The target is a HAD domain-containing protein from Comamonadaceae, or possibly one domain of it.

Target sequence: MKTESSPVLFLDFDGVTHPDPCDKDQLFQSLPLIEAVLRRYPGVLVILSTTWRTTHPLDELKDLFSSDIAERVLGGTPLLNLYDLAWYPAPISTRSRQREIEAWLHQNRTLNYPWVAIDDRPWWFESECSNLLVTSAITGFTESDADRLEEMILRRCS

Starting minibinder sequence: RNLADMYERRGRGDARRYFRLLRSFRRFYPAGRLTPEQTRFYLQEIEISRRKYLVDRRWLARQAQ

Predicted complex (target, then binder):
Amino acid sequence: MKTESSPVLFLDFDGVTHPDPCDKDQLFQSLPLIEAVLRRYPGVLVILSTTWRTTHPLDELKDLFSSDIAERVLGGTPLLNLYDLAWYPAPISTRSRQREIEAWLHQNRTLNYPWVAIDDRPWWFESECSNLLVTSAITGFTESDADRLEEMILRRCS
Amino acid sequence: RNLADMYERRGRGDARRYFRLLRSFRRFYPAGRLTPEQTRFYLQEIEISRRKYLVDRRWLARQAQ
């Protein structure tokens, strides 16, 4: 049963589930650490914010997860992607990942619904965004990030 | 398994984003239509996209051998 007592997790891939850039054999190497946290908090649902959603259908992206977590991956954020808009009719828009997240929340919950995002690119979010867990693109998500993620989830449960 | 295919499709997406970002920057920066903050964000994203494009190209070259 999905409840409003747990936050939604907005999950990026590049720089999060693996270093960015990385070689093929490093892809998704940190996903098990993220899944371990998700298993501890079964009410948390996952929405993909990754640019992989623009080149791969959801079914393929869900297959990257363990089967028990894949069921909790509900979809992706709407495509307000700066790259698709950057050459017409206006310059690149900053904070676009946060705007995509907020659009999803508006469409599917409320704008005040608790959420956490994991991303290596803080410049696509508001300055000092408290909902954002910033990873290092050099390493991807680490055990230290897992501790921080758990704290952020707990603070947002009701 | 389709991991090689998924990786190749990601690489084409990375290339498209890199060249679109360059084209957008080349259009708006000389026209004086970027704030300093926007310019910084373009340059950060261009560099990230360039590195990804180059890694993807090296991988494809290794597969062709």
């Amino acid at each position: 049963m999905k409840t409003e007592s747990s936050p939604v997790l907005f999950l990026d891939f590049d720089g999060v589930t693996h270093p960015d850039p990385c070689d093929k054999d490093q892809l998704f190497q940190s996903l098990p650490l993220i899944e371990a946290v998700l298993r501890r908090y079964p009410g948390v649902l996952v929405i993909l914010s990754t640019t992989w959603r623009t080149t791969h259908p959801l079914d393929e992206l869900k297959d990257l997860f363990s089967s028990d977590i894949a069921e909790r991956v509900l979809g992706g954020t709407p495509l307000l992607n700066l790259y698709d808009l950057a050459w017409y009719p206006a310059p690149i828009s900053t904070r676009s990942r946060q705007r995509e997240i907020e659009a999803w929340l508006h469409q599917n919950r409320t704008l005040n619904y608790p959420w956490v995002a994991i991303d290596d690119r803080p410049w696509w979010f508001e300055s000092e965004c408290s909902n954002l867990l910033v990873t290092s693109a050099i390493t991807g998500f680490t055990e230290s990030d897992a501790d921080r993620l758990e704290e952020m989830i707990l603070r947002r449960c009701s | 398994r389709n991991l090689a295919d998924m990786y190749e499709r990601r690489g084409r997406g990375d290339a498209r984003r890199y060249f679109r970002l360059l084209r957008s920057f080349r259009r708006f920066y000389p026209a004086g239509r970027l704030t300093p903050e926007q310019t910084r964000f373009y340059l950060q994203e261009i560099e990230i996209s360039r590195r990804k494009y180059l890694v993807d190209r090296r991988w494809l070259a290794r597969q062709a051998q």

All structures and binding effects described here are computed predictions rather than measurements.

## Candidate 1: Glu45Asp + Asp56Trp

Both substitutions lie in the binder's second helix. Glu45 forms a salt bridge with target Arg121 and hydrogen bonds to Trp123 and Trp124, while Asp56 has no lasting contact.

Predicted binding is stronger, and this candidate becomes the current lead. The shorter Asp45 keeps only the salt bridge, and Trp56 makes no consistent contact. The binder shifts, bringing its Leu3 against target Phe28 and letting its Tyr7 hydrogen bond to the target's Cys22 backbone. This repositioning may explain the gain, but neither substitution can be credited alone.

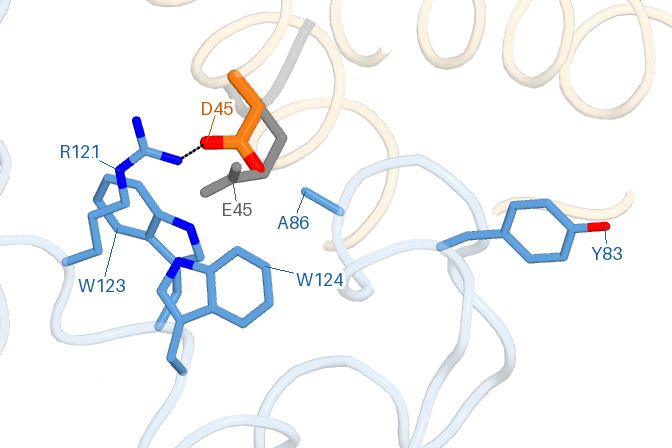
Glu45Asp near target Arg121, Trp123 and Trp124, with the old side chain gray, the new one orange and target residues blue. The close-ups each come from a single predicted structure, whose polar contacts are dashed; a bond that most other predictions lack is treated as absent in the text.

## Candidate 2: Arg20Leu + Leu34Trp

Arg20, in the binder's first helix, rests against target Tyr83 and Trp87. Leu34, in the connecting loop, touches target Pro89.

The pair is predicted to be harmless but no help, so the lead stands. Neither new side chain holds a contact, suggesting that the original ones contribute little.

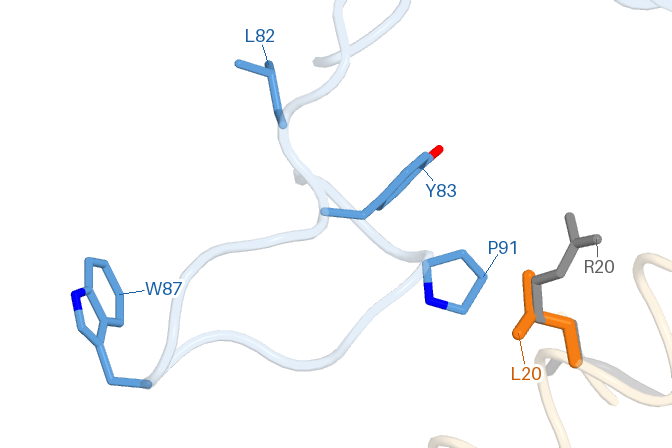
Arg20Leu with target Tyr83 and Trp87.

## Candidate 3: Arg10Gln + Gln44Arg

The binder's first-helix Arg10 hydrogen bonds to target Thr51, Thr54 and Thr55 and lies against Trp52. Its second-helix Gln44 touches target Trp123.

This is a better predicted binder and takes over as the current lead. Gln10 retains bonds to Thr51 and Thr55 and the Trp52 contact, while Arg44 still meets Trp123. The binder shifts again, and its Arg17 now bonds to target Thr54 and no longer crowds the like-charged target Arg121. An amide suits threonine hydroxyls, and arginine can stack on tryptophan, so either substitution could contribute.

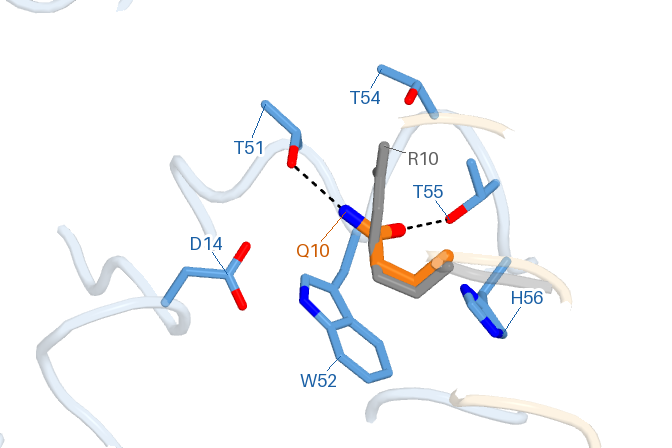
Arg10Gln among target Thr51, Trp52, Thr54 and Thr55.

## Candidate 4: Arg9Ala + Lys52Glu

Arg9, on the binder's first helix, touches target His56 and pairs with Glu60. Lys52, on its second, forms salt bridges with target Asp14 and Asp20, touches Pro21 and sits near the positive Arg121.

Predicted affinity is far lower, and the candidate is dropped. No reliable bound arrangement emerges. Placing glutamate beside the target's aspartates is plausibly repulsive, but the loss of Arg9's ion pair may also matter.

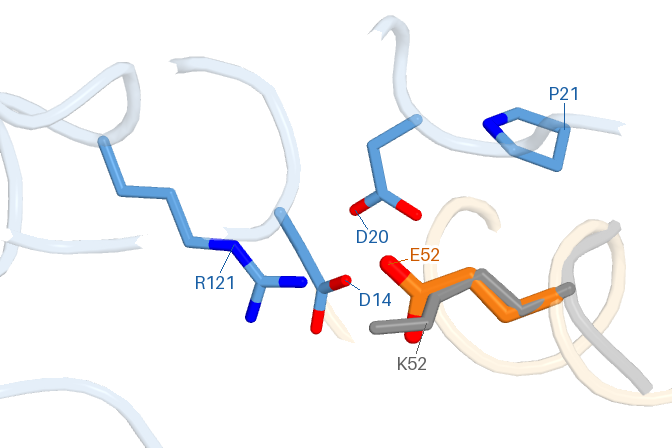
Lys52Glu overlaid on the earlier design's pose, near target Asp14, Asp20 and Arg121.

## Candidate 5: Lys52Phe

This time the binder's Lys52, partner of target Asp14 and Asp20, changes alone.

The substitution is predicted to be very harmful and is discarded. Phe52 touches only target Pro21, and the bond from binder Arg17 to target Thr54 also disappears. A bulky ring with no hydrogen-bonding groups is probably a poor neighbor for these carboxylates.

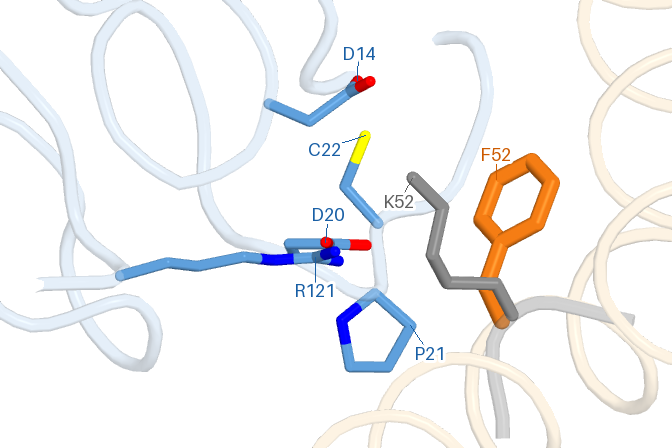
Lys52Phe beside target Asp14, Asp20 and Pro21.

## Candidate 6: Glu37Ile

Glu37, early in the binder's second helix, lies against target Thr94.

Predicted binding is essentially unchanged, and the lead stays. Ile37 only grazes Thr94, so the added hydrophobic surface apparently finds little to cover.

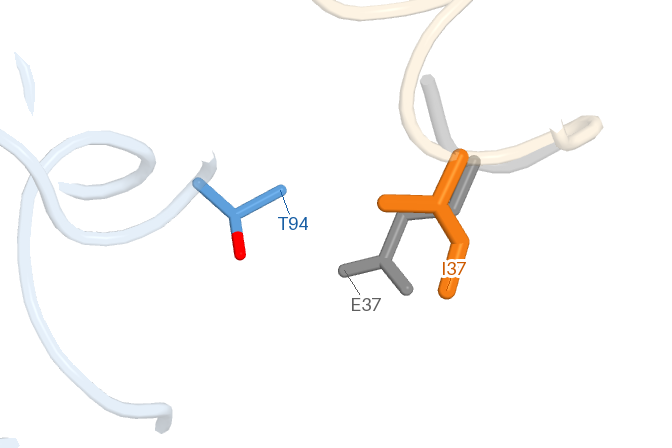
Glu37Ile next to target Thr94.

## Candidate 7: Asp45Glu

This substitution restores the binder's starting residue. In the current lead, Asp45 pairs with target Arg121, hydrogen bonds to Tyr83 and touches Trp124.

Predicted affinity is higher, making this the current lead. Glu45 keeps the salt bridge and gives up Tyr83 for hydrogen bonds to Trp123 and Trp124. Binder Phe41 also gains contact with target Ile92 and Trp124. The extra methylene probably lets the carboxylate reach arginine and tryptophans together. Candidate 1 may therefore have improved despite Asp45, although the surrounding sequence differed.

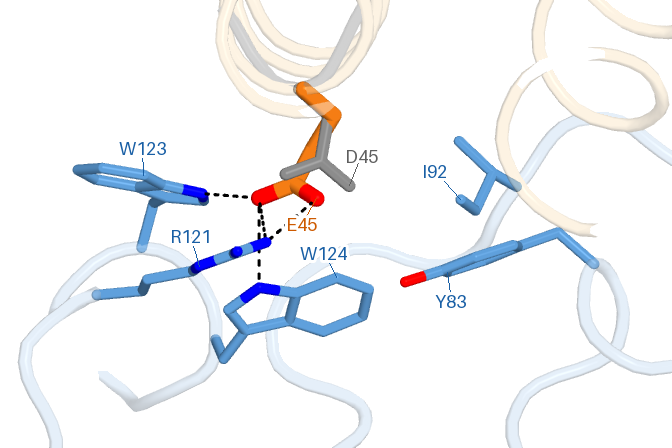
Asp45Glu with target Tyr83, Arg121, Trp123 and Trp124.

## Candidate 8: Glu37Tyr + Arg44Lys

The binder's Glu37 now forms a salt bridge with target Arg95, and its Arg44 leans on target Trp123.

Together the substitutions are predicted to be neutral, and neither is kept. Tyr37 trades the ion pair for contact with Thr94, while Lys44 stays against Trp123. The Arg95 bridge seems dispensable, and either long, positive side chain appears able to cover the tryptophan.

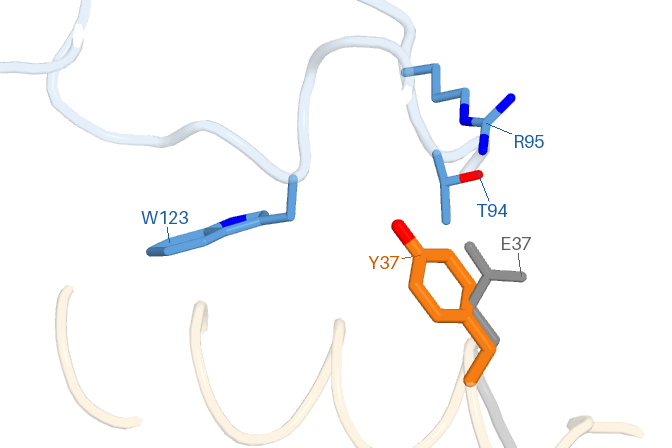
Glu37Tyr near target Thr94 and Arg95.

## Candidate 9: Gln10Lys + Arg17Tyr

Both first-helix residues face the target's threonines. Binder Gln10 bonds to Thr51 and Thr55 and touches Trp52, while binder Arg17 bonds to Thr51 and Thr54 and touches Tyr83.

The result is a comparable predicted binder, leaving the lead in place. Lys10 keeps the Thr51 bond and adds a salt bridge to target Asp14, whereas Tyr17 retains only the Tyr83 contact. The new ion pair may offset the lost hydrogen bonds.

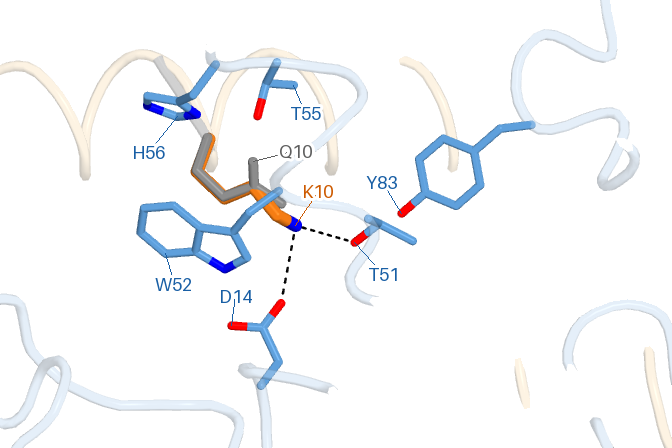
Gln10Lys with target Asp14, Thr51, Trp52 and Thr55.

## Candidate 10: Phe41Arg

Phe41, in the binder's second helix, nestles among target Ile92, Thr94, Trp123 and Trp124.

Predicted binding is much weaker, so Phe41 is retained. The variant cannot be placed on the target with confidence. Losing a nonpolar ring from this largely hydrophobic patch may contribute, but without a dependable structure the cause remains uncertain.

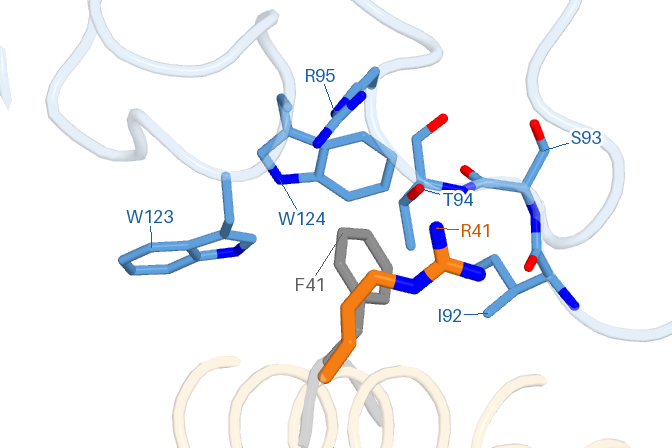
Phe41Arg overlaid on the earlier design's pose, among target Ile92, Thr94, Trp123 and Trp124.

## Candidate 11: Leu3Phe + Lys52Leu

Near the binder's N-terminus, Leu3 touches target Phe28. Binder Lys52 again starts out paired with target Asp14 and Asp20.

This is a poorer predicted binder and is set aside. Phe3 spreads across target Leu27, Phe28 and Leu64. Leu52 touches Asp20 and Pro21 but cannot form salt bridges, and binder Arg62 loses its pairing with target Asp23. Given candidate 5, a nonpolar residue at 52 is the likelier cause, though it is not isolated here.

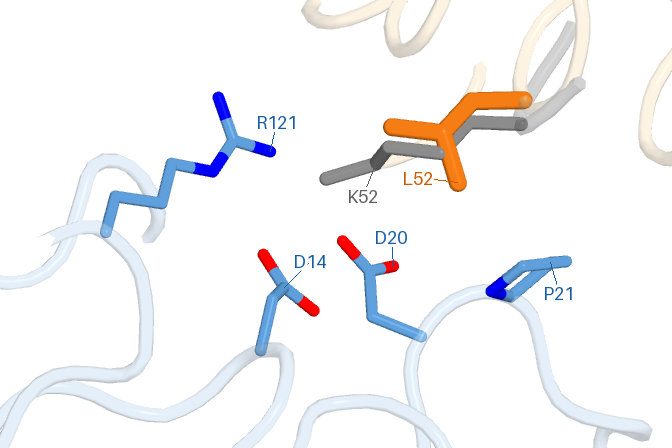
Lys52Leu near target Asp14, Asp20 and Pro21.

## Candidate 12: Arg1Lys + Phe41Leu

The binder's terminal Arg1 touches target Leu64 and bonds to its backbone. Binder Phe41 occupies the patch formed by target Ile92, Thr94, Trp123 and Trp124.

Predicted affinity holds about level, and the lead is unchanged. Lys1 merely brushes target Asp63, but Leu41 preserves all of the ring's partners. Nonpolar bulk seems sufficient there, even without aromaticity.

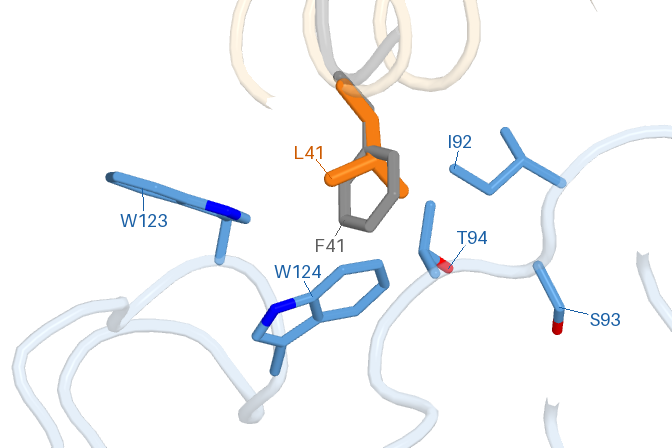
Phe41Leu against target Ile92, Thr94, Trp123 and Trp124.

## Candidate 13: Ala4Trp + Arg20Phe

On the binder's first helix, Ala4 just reaches target Lys24, and Arg20 skims the target loop region from Tyr83 to Ala86.

The substitutions are predicted to be harmless, with no gain to carry forward. Trp4 settles against Lys24 and Phe20 against Tyr83. These contacts are probably too peripheral to add much.

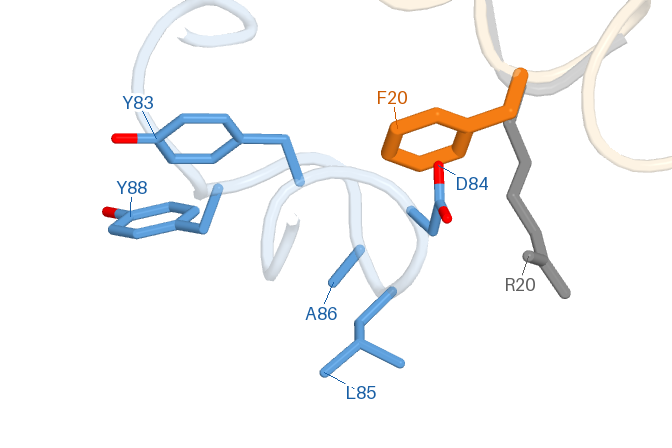
Arg20Phe alongside target Tyr83, Asp84, Leu85 and Ala86.

## Candidate 14: Tyr7Phe + Ser24Gln

Binder Tyr7 bonds to the target's Cys22 backbone and lies along Asp23, Lys24 and Leu27. Ser24, later in the same helix, has no regular partner.

Predicted binding is about the same, so neither substitution is adopted. Phe7 loses the hydrogen bond but keeps the other contacts, and Gln24 comes only lightly against target Ile92. The ring at position 7 appears to matter more than its hydroxyl.

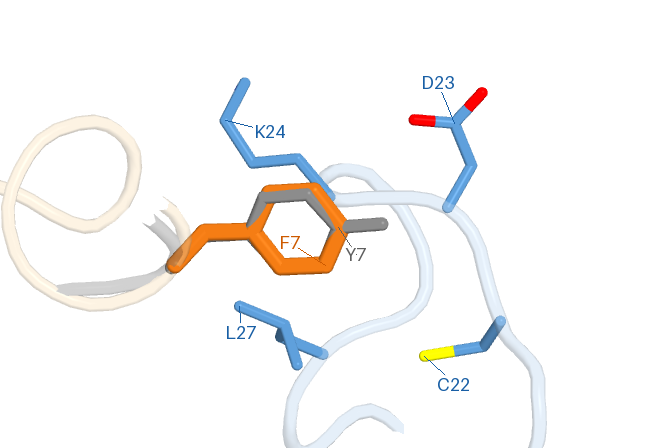
Tyr7Phe with target Cys22, Asp23, Lys24 and Leu27.

## Candidate 15: Phe28Asp + Arg51Gln

Phe28, late in the binder's first helix, covers target Pro89, Ala90 and Pro91. Arg51, in the second, touches target Pro21.

This candidate is a similar predicted binder and does not replace the lead. Asp28 holds no contact, Gln51 scarcely reaches Pro21, and binder Leu34 leaves target Pro91. Although rings often sit well on prolines, this contact seems to carry little of the interface.

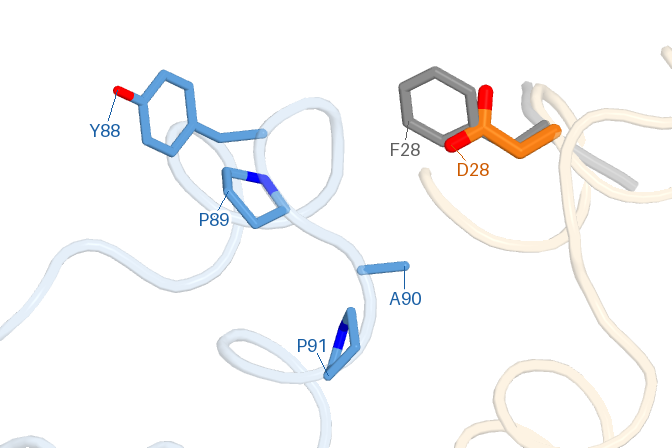
Phe28Asp near target Pro89, Ala90 and Pro91.

## Candidate 16: Phe41Arg + Lys52Gln

These substitutions replace the binder's ring against target Ile92, Thr94, Trp123 and Trp124, and its lysine paired with target Asp14 and Asp20.

Predicted affinity is roughly unchanged, and the lead remains. Arg41 leaves the tryptophans and bonds to the backbone of target Ile92 and Ser93. Gln52 touches target Pro21 and bonds to the Cys22 backbone, so hydrogen bonding may partly substitute for charge there. The contacts do not explain why Phe41Arg is tolerated here yet so damaging alone, but neither original residue is indispensable in every context.

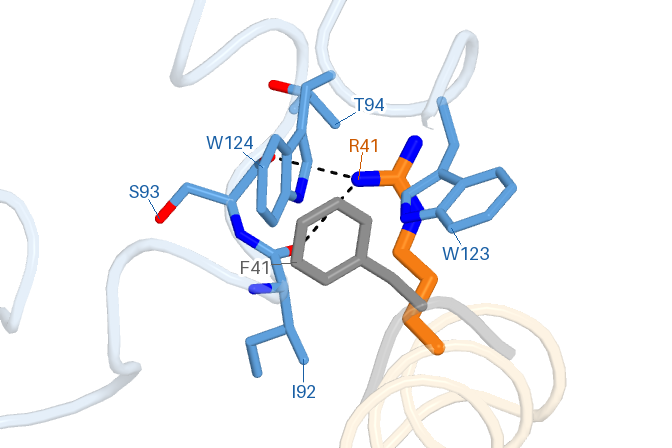
Phe41Arg with target Ile92, Ser93, Thr94, Trp123 and Trp124.

## Candidate 17: Gly13His + Arg23Leu

Both first-helix positions make only glancing contact, binder Gly13 with target Thr55 and binder Arg23 with target Ala86.

The pair is predicted to make little difference and is not kept. His13 rests on Thr55, while Leu23 has no persistent partner. Position 13 apparently has room for a ring without needing one.

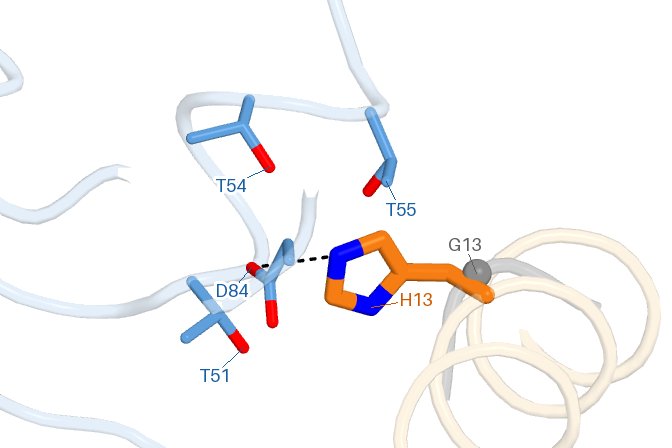
Gly13His near target Thr54 and Thr55.

## Candidate 18: Arg1Met + Phe28His

Binder Arg1 bonds to the backbone of target Leu64, and binder Phe28 spans target Pro89 to Pro91.

Predicted binding is neither clearly stronger nor weaker, so the lead continues. Met1 touches target Asp63 and Leu64 without the bond. His28 preserves the ring contacts and adds backbone hydrogen bonds to Pro89 and Ala90, which may simply replace bonds to water.

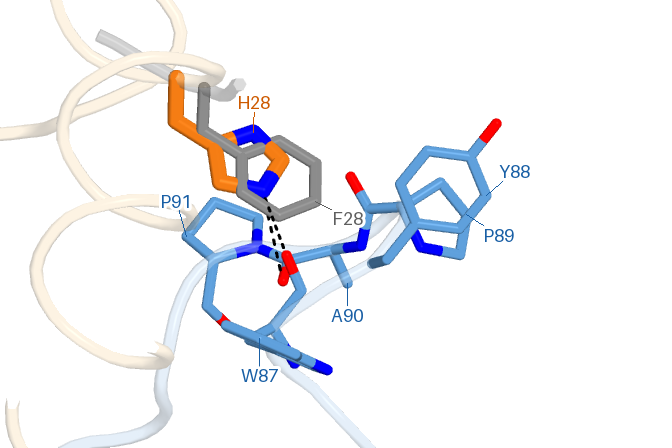
Phe28His against target Pro89, Ala90 and Pro91.

## Candidate 19: Gly13Ser + Phe28Leu

Binder Gly13 sits at the edge of target Thr55, and binder Phe28 lies over target Pro89, Ala90 and Pro91.

These substitutions are also predicted to be harmless without helping, and are left out. Ser13 and Leu28 only brush the same partners, supporting the view that both positions are permissive.

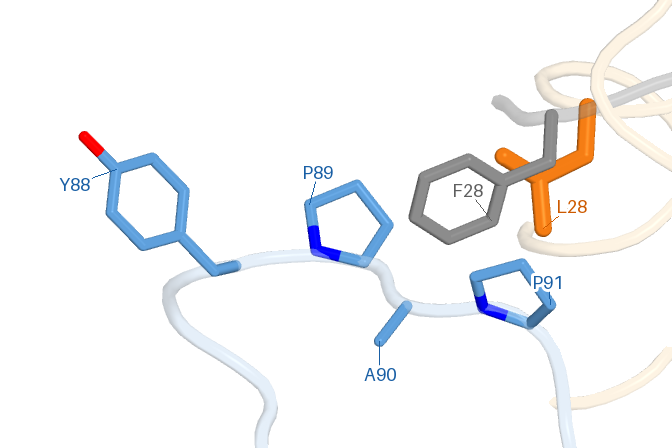
Gly13Ser's companion substitution, Phe28Leu, beside target Pro89, Ala90 and Pro91.

## What the predictions favor

The best design overall is candidate 7, which differs from the start by Arg10Gln + Gln44Arg + Asp56Trp. It is a far better predicted binder than the starting design, with a confidently modelled interface.

Final minibinder sequence: RNLADMYERQGRGDARRYFRLLRSFRRFYPAGRLTPEQTRFYLREIEISRRKYLVWRRWLARQAQ

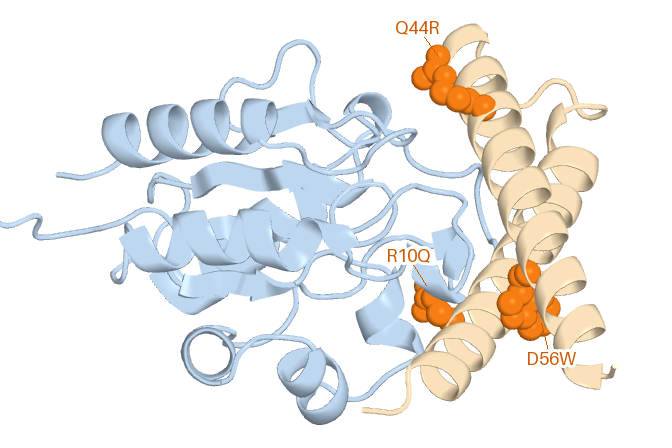
The final complex, with the target pale blue, the binder pale orange and side chains that differ from the start as orange spheres.

The predictions favor a second helix that engages the target's Arg121, Trp123 and Trp124. Binder position 45 does better with glutamate than aspartate. Position 41 suits phenylalanine or leucine, and position 44 accepts arginine or lysine against the tryptophan. Lysine at binder position 52 complements target Asp14 and Asp20, although glutamine is tolerated alongside Arg41.

On the first helix, the predictions support a hydrogen-bonding side chain such as glutamine at 10, facing the target's threonines, and are compatible with either tyrosine or phenylalanine at 7. Binder Met6 contacts target Trp52, His56 and Leu64, but is never varied. Binder Arg9 pairs with target Glu60, and its individual contribution is unresolved, as is that of binder Trp56.

The substitutions to avoid are nonpolar residues at binder position 52, probably acidic ones there too, and arginine at 41 on its own. Changes tried at binder positions 1, 4, 13, 20, 23, 28 and 37 bring little predicted benefit, even when they add contacts.